The target is Auxin-binding protein 1 from Arabidopsis thaliana.

Target sequence: APCPINGLPIVRNISDLPQDNYGRPGLSHMTVAGSVLHGMKEVEIWLQTFAPGSETPIHRHSCEEVFVVLKGSGTLYLAETHGNFPGKPIEFPIFANSTIHIPINDAHQVKNTGHEDLQVLVIISRPPIKIFIYEDWFMPHTAARLKFPYYWDEQCIQESQKDEL

Starting nanobody, numbered sequentially along the chain: EVQLVESGGGVVQPGRSLRLSCAASGFTISRHNMHWVRQAPGKGLEWIGNILSTGIIHYNPSLKSLVTISRDDSTNTLYLQMNSLRAEDTAIYYCAKEIFGFPFFKFDEDDYYWGKGTLVTVSS

All structures and binding effects described here come from computation, and none has been measured.

The first mutant changes binder His58 to Tyr in CDR2, where the histidine rests against target Pro25. Introducing this mutation raises the predicted affinity. The tyrosine keeps that contact, reaches target Ala51 and hydrogen-bonds to the backbone of target Pro52, probably because its longer, hydroxyl-tipped side chain spans a gap that histidine cannot. This mutant becomes the working design.

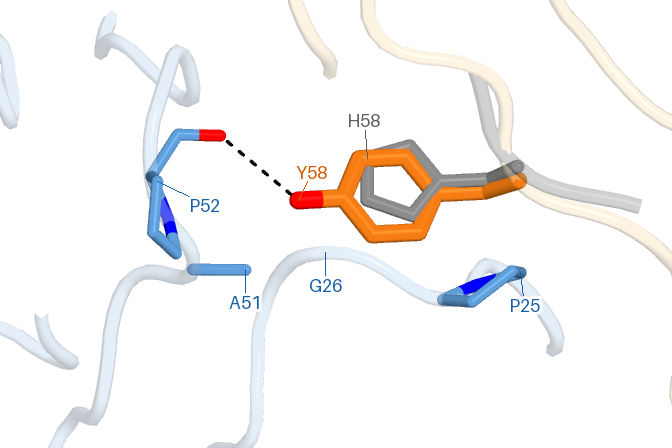
Binder His58 to Tyr, with the old side chain gray, the new one orange, and target Pro25, Gly26, Ala51 and Pro52 blue. Only one of the repeated predictions is pictured each time, with dashes for its possible hydrogen bonds; the description keeps to bonds found in a majority of the models.

In CDR3, binder Ile99 lies against target Glu135. For Ile99 to His, the predicted verdict is an equivalent binder. Histidine hydrogen-bonds to Glu135, but binder Tyr58 loses its new contacts and binder Asp108 loses a salt bridge to target Lys147. The gains and losses may cancel, and Ile99 stays.

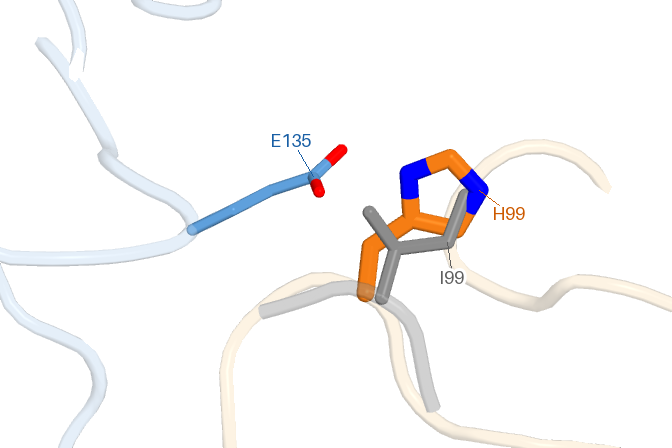
Binder Ile99 to His, beside target Glu135.

Binder Thr54, in CDR2, only grazes target Gly53 and Lys111. With Thr54 to Asn, the modelled interaction is undisturbed. Asparagine is similarly peripheral, brushing target Pro52 and Gly53, so this exchange of small polar residues seems to offer little. It is not kept.

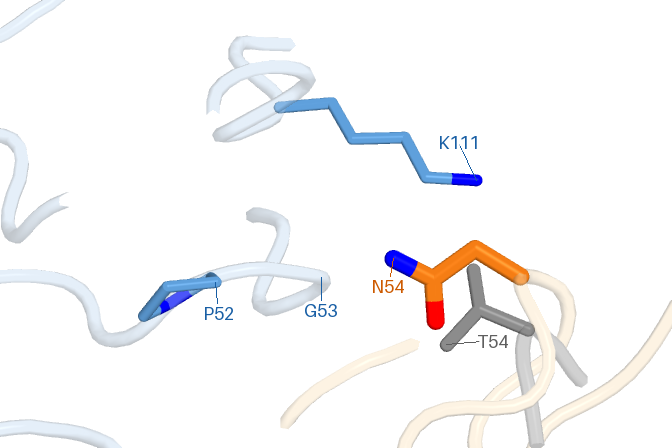
Binder Thr54 to Asn, with target Pro52, Gly53 and Lys111.

Binder Tyr112 to Phe removes the hydroxyl from a CDR3 residue that hydrogen-bonds to target Arg24. The predicted effect on binding is neutral. The hydrogen bond disappears, while binder Glu98 forms a salt bridge with the same arginine, which may compensate. The working design retains Tyr112.

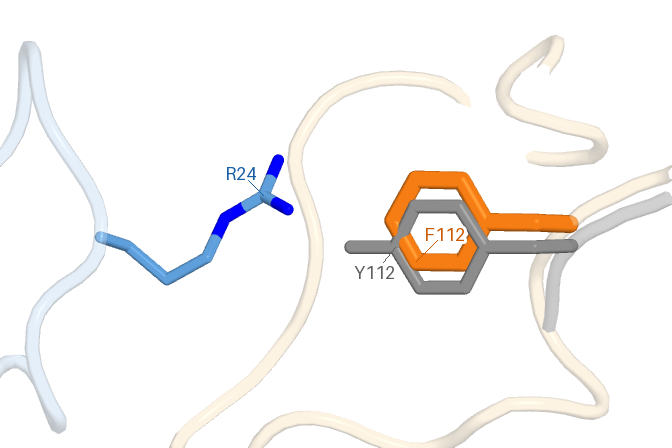
Binder Tyr112 to Phe, beside target Arg24.

Binder Ile99 to Asn returns to the residue that leans on target Glu135. Carrying this mutation, the nanobody is expected to bind like the working design. Asparagine makes only faint contact with the glutamate, suggesting that the isoleucine's packing contributes little. The mutation is set aside.

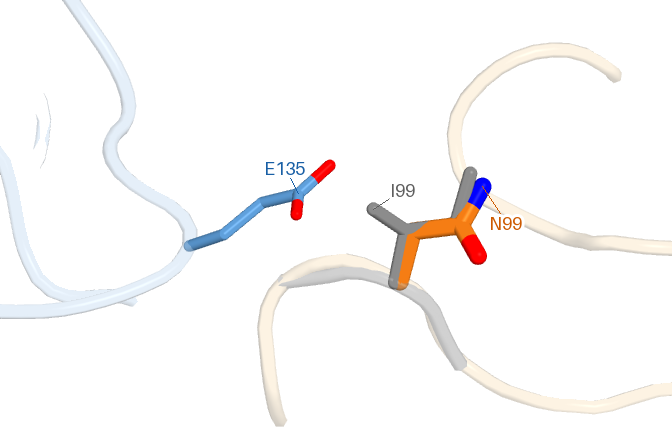
Binder Ile99 to Asn, beside target Glu135.

The next mutant pairs Pro103 to Tyr with Phe104 to Leu in the binder's CDR3. The proline touches target Arg24, and the phenylalanine sits among target Thr56, Pro57, His59 and Trp152. Computed against the working design, the outcome is flat. Tyr103 takes over much of the phenylalanine's site, while Leu104 meets target Asn21, Arg24, Leu27 and Trp152. One aromatic ring apparently stands in for another. Neither mutation is kept.

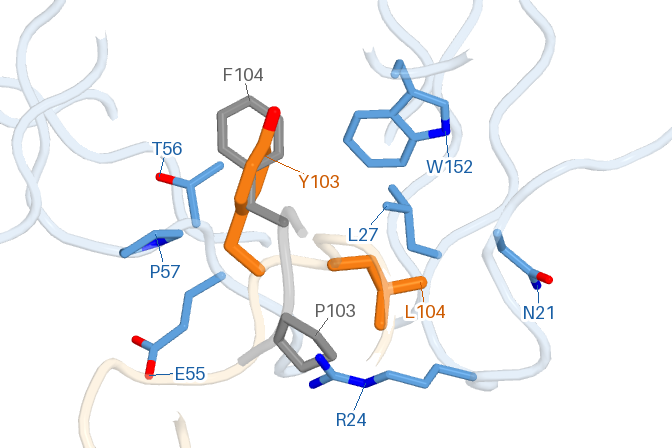
Binder Pro103 to Tyr and Phe104 to Leu, with target Arg24, Leu27, Thr56, Pro57 and Trp152.

Binder Ile29 to Phe, at a CDR1 position with no lasting target contact, comes with Lys106 to Gly, which removes a CDR3 side chain lying against target Tyr22. Introducing both leaves predicted affinity about the same. Phe29 stays off the target, and Gly106 merely skims target Tyr22, Arg24 and Tyr150. The lysine seems dispensable in this pairing, but the working design is unchanged.

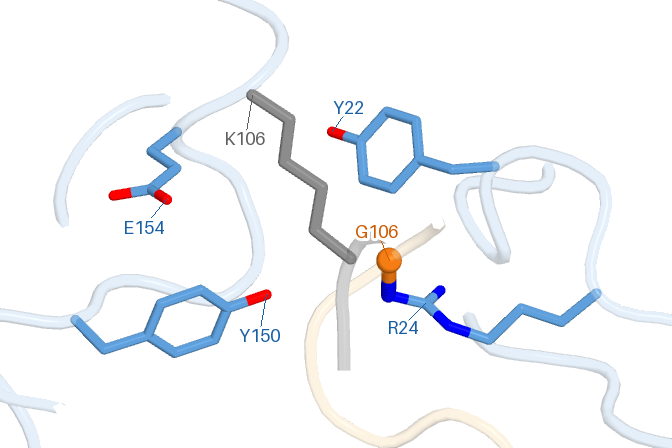
Binder Lys106 to Gly, with target Tyr22, Arg24, Tyr150 and Glu154.

Now take binder Thr54 to Tyr with Gly101 to Asp. The threonine lightly touches target Gly53 and Lys111, and the CDR3 glycine lightly touches target Glu55. The predicted verdict is a severely impaired binder, and both mutations are dropped. The mutant cannot be placed reliably on the target, so contacts offer no explanation. Crowding by tyrosine, repulsion between aspartate and Glu55, and lost glycine flexibility are all possible.

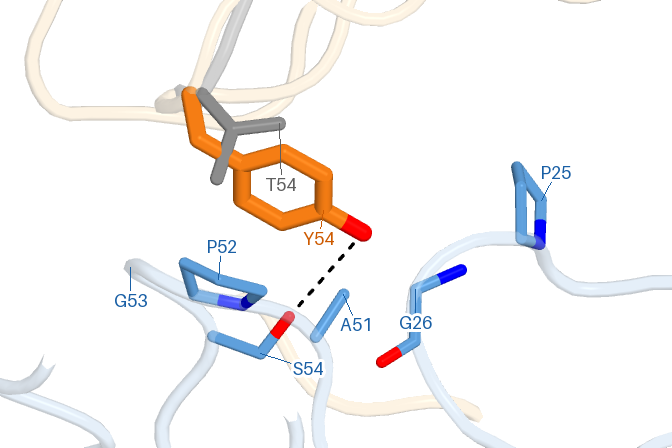
Binder Thr54 to Tyr, with the old binder laid onto the new pose, near target Ala51, Pro52, Gly53 and Ser54.

Binder His32 to Lys in CDR1 is combined with Asp110 to Glu in CDR3. The histidine has no stable target contact, while the aspartate makes a backbone hydrogen bond to target Arg145. With these mutations, the modelled interaction is slightly reinforced. Lys32 finds no steady partner and Glu110 hardly reaches Arg145, so the contacts do not explain the gain. Both enter the working design.

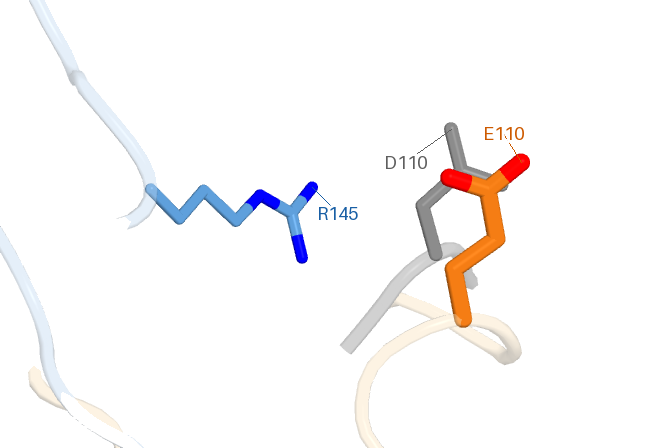
Binder Asp110 to Glu, beside target Arg145.

Next come binder Pro103 to Gly and Glu110 to Asp. The proline's backbone hydrogen-bonds to target Arg24, and the glutamate just brushes target Arg145. The predicted effect is neutral. Gly103 bonds backbone to backbone with target Glu55, and Asp110 recovers its bond to Arg145. The loop seems to trade comparable contacts, and neither mutation is adopted.

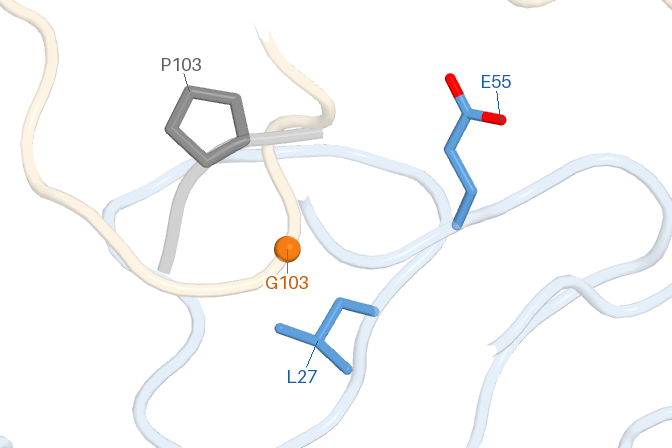
Binder Pro103 to Gly, with the old binder laid onto the new pose, near target Leu27 and Glu55.

A triple mutant changes binder Ile56 to Met, Tyr58 to Met and Lys106 to Trp. The two CDR2 residues cover target Ala51 and Pro52, while the lysine engages target Tyr22 and Arg24. Carrying all three, the nanobody is predicted to bind far worse than the working design, and no dependable arrangement emerges. Losing the tyrosine's hydrogen bond or adding a bulky tryptophan could be responsible, but the effects cannot be separated. All three are discarded.

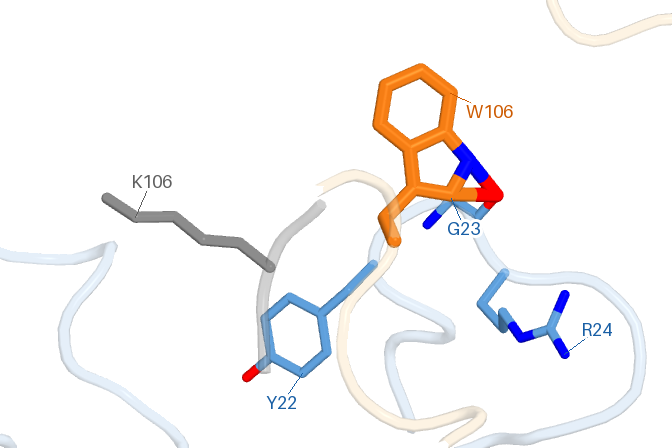
Binder Lys106 to Trp, with the old binder laid onto the new pose, near target Tyr22, Gly23 and Arg24.

In CDR3, binder Phe102 to Lys accompanies Phe107 to Tyr. Phe102 lies across target Arg24, Leu27 and Glu55, whereas Phe107 only grazes Arg24. The computed outcome is negative for binding. The binder shifts: Lys102 loses the Leu27 contact and brings positive charge close to Arg24, and Tyr107 meets the target's C-terminal tail. Replacing a hydrophobic ring with a repelling charge is the likelier cause, though it is not isolated. The pair is rejected.

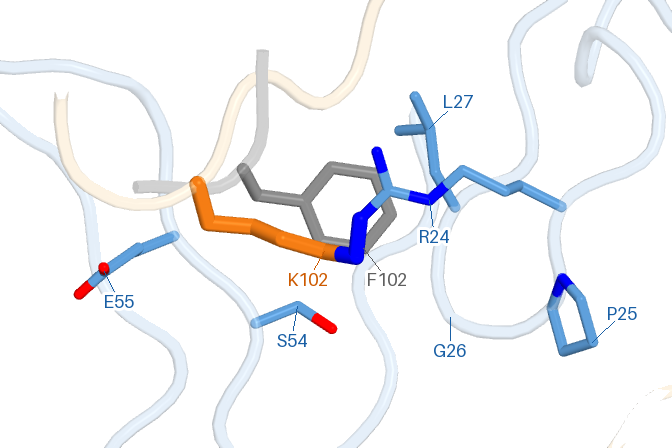
Binder Phe102 to Lys, with target Arg24, Pro25, Leu27 and Glu55.

Binder Phe107 to Thr alone removes the ring that grazes target Arg24. Introducing it preserves predicted affinity. Thr107 makes a backbone hydrogen bond with target Leu165. The ring appears unnecessary, which adds to the suspicion that position 102 caused the preceding loss. With nothing gained, Phe107 stays.

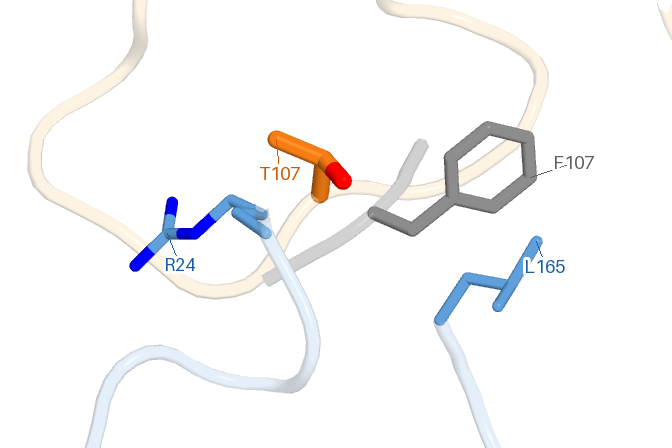
Binder Phe107 to Thr, with target Arg24 and Leu165.

Binder Tyr58 to His and Glu110 to Asp restore two starting residues. The tyrosine contacts target Ala51 and the Pro52 backbone, and the glutamate sits at the edge of target Arg145. The predicted verdict is an impaired binder, with no trustworthy bound structure. Losing the tyrosine probably matters more, since it helps on its own and Asp110 is tolerated in an earlier pair. Neither reversal is kept.

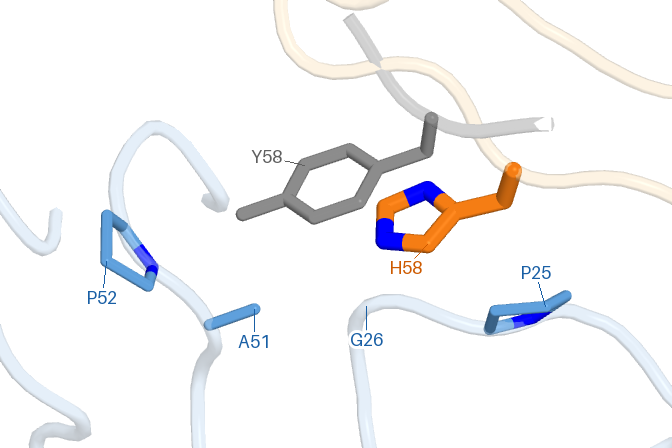
Binder Tyr58 to His, with target Pro25, Gly26, Ala51 and Pro52.

Three binder rings now change together: Phe100 to Ile, Phe104 to His and Phe107 to Tyr. Phe100 covers target Ile133, Tyr134, Glu135 and Arg145, Phe104 occupies the site around target Pro57, His59 and Trp152, and Phe107 skims target Arg24. The predicted effect is a reduction in binding. Ile100 keeps the same partners and Tyr107 remains marginal, but His104 moves toward target Leu27, Phe50 and Glu55, and binder Phe105 loses target Ile133. Vacating the aromatic site plausibly contributes. None of the three is retained.

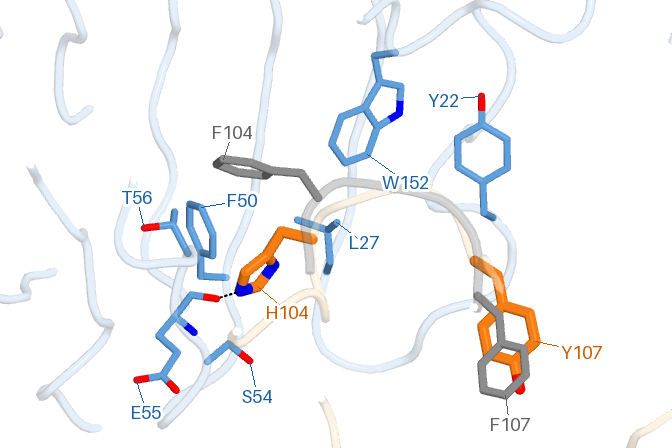
Binder Phe104 to His and Phe107 to Tyr, with target Tyr22, Leu27, Phe50, Glu55 and Trp152.

Another mutant combines binder Arg31 to Gly, Ile99 to Arg and Pro103 to Gly. Arg31, in CDR1, has no regular target partner, Ile99 touches target Glu135, and the Pro103 backbone bonds to target Arg24. With these mutations, the modelled interaction is reinforced. Arg99 forms a salt bridge with Glu135, despite lying near target Arg145, and binder Tyr113 gains a hydrogen bond to the same glutamate. Gly103 keeps the backbone bond, and Gly31 stays off the target. Charge pairing may supply what histidine and asparagine at 99 do not, although arginine is not tested alone. All three join the working design.

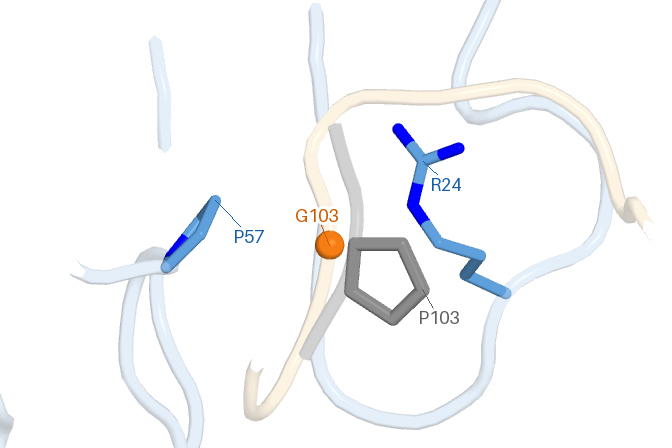
Binder Pro103 to Gly, with target Arg24 and Pro57.

Binder Leu52 to Phe and Thr54 to Asn, both beside target Gly53, come with Phe100 to Tyr, on target Ile133, Tyr134, Glu135 and Arg145. Carrying these, the nanobody is expected to bind like the working design. Tyr100 keeps those partners, Phe52 adds target Ser54 and Asn54 settles against Gly53. However, hydrogen bonds from binder Asn33, Ser53 and Tyr58 are lost, perhaps offsetting the extra packing. The set is not adopted.

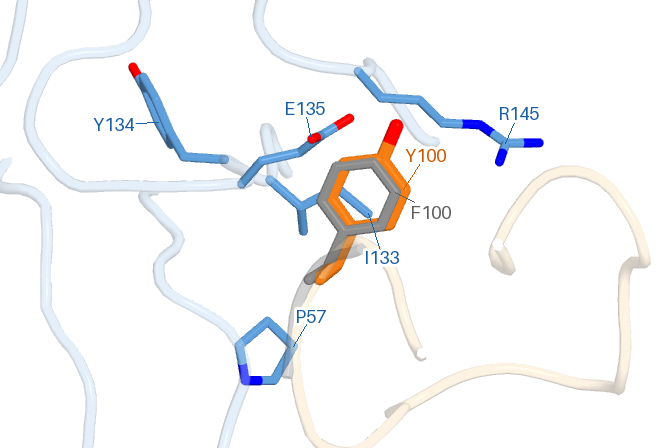
Binder Phe100 to Tyr, with target Pro57, Ile133, Tyr134, Glu135 and Arg145.

Binder Phe100 to Tyr is then made alone, on the same patch around target Ile133 and Arg145. The computed outcome is flat for binding. The ring keeps its neighbours and its hydroxyl finds no evident hydrogen-bond partner, which may be why it adds nothing. Phe100 remains.

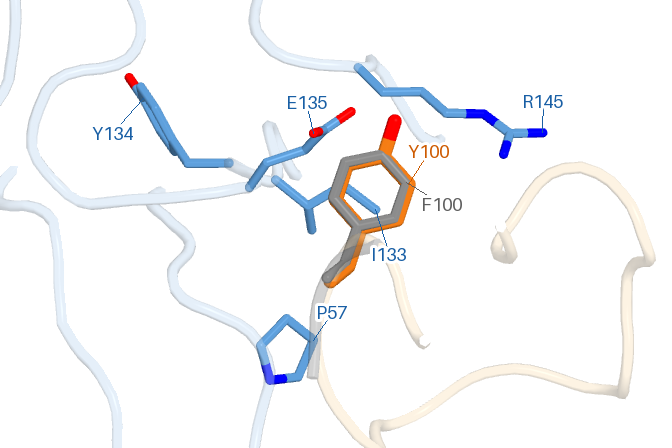
Binder Phe100 to Tyr alone, with target Pro57, Ile133, Tyr134, Glu135 and Arg145.

Binder Phe102 to Arg is paired with Gly103 to Phe. Phe102 covers target Arg24 through Leu27 as well as Glu55, and the glycine's backbone bonds to Arg24. Introducing both keeps predicted affinity level. Arg102 sits near the like charge of Arg24 but hydrogen-bonds to target Ser54, while Phe103 contacts target Leu27, Gln48, Phe50, Glu55, Thr56 and Trp152. The new ring may make up for the lost one, a compensation the Lys102 mutant lacks. The pair is not kept.

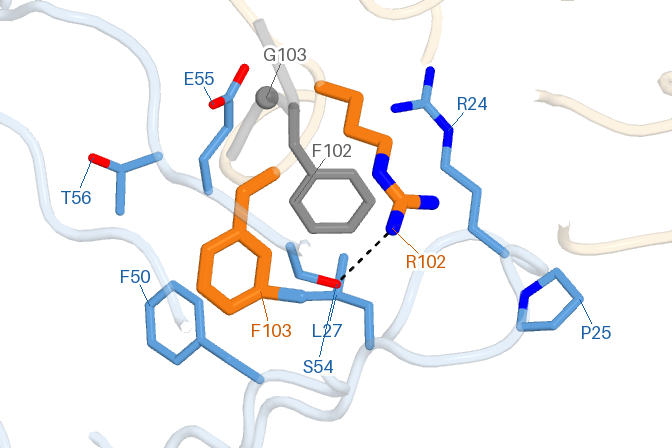
Binder Phe102 to Arg and Gly103 to Phe, with target Arg24, Leu27, Phe50, Ser54 and Glu55.

The best design overall carries Arg31 to Gly, His32 to Lys, His58 to Tyr, Ile99 to Arg, Pro103 to Gly and Asp110 to Glu. It is predicted to bind far better than the starting nanobody, with moderate confidence in the modelled interface.

Final sequence: EVQLVESGGGVVQPGRSLRLSCAASGFTISGKNMHWVRQAPGKGLEWIGNILSTGIIYYNPSLKSLVTISRDDSTNTLYLQMNSLRAEDTAIYYCAKERFGFGFFKFDEEDYYWGKGTLVTVSS

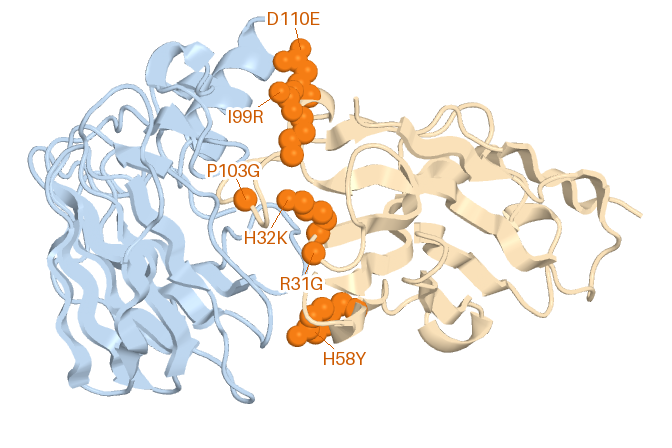
The final complex, with the target pale blue, the binder pale orange and side chains that differ from the start as orange spheres.

For this target, the predictions favor an aromatic CDR3 core bordered by complementary charges. Binder Phe100 covers target Ile133 through Glu135, Phe102 covers target Arg24 through Leu27, Phe104 sits by target Pro57, His59 and Trp152, and Phe105 meets target Ile131, Ile133, Lys147 and Tyr150. Tyrosine serves equally at 100. Around this core, acidic binder residues at 108, 110 and 111 pair with target Arg145 or Lys147, and binder Arg99 pairs with target Glu135. In CDR2, tyrosine at 58, bonding to the backbone of target Pro52, is the only gain traced to a single mutation.

The predictions disfavor replacing binder Tyr58, or putting a charged or polar residue at 102 or 104 without a ring at 103 to compensate. They also disfavor combining a bulky residue at 54 with an acid at 101. Each of these warnings rests on mutants with several changes. By contrast, asparagine at 54, threonine at 107 and phenylalanine at 112 are each tolerated without predicted benefit.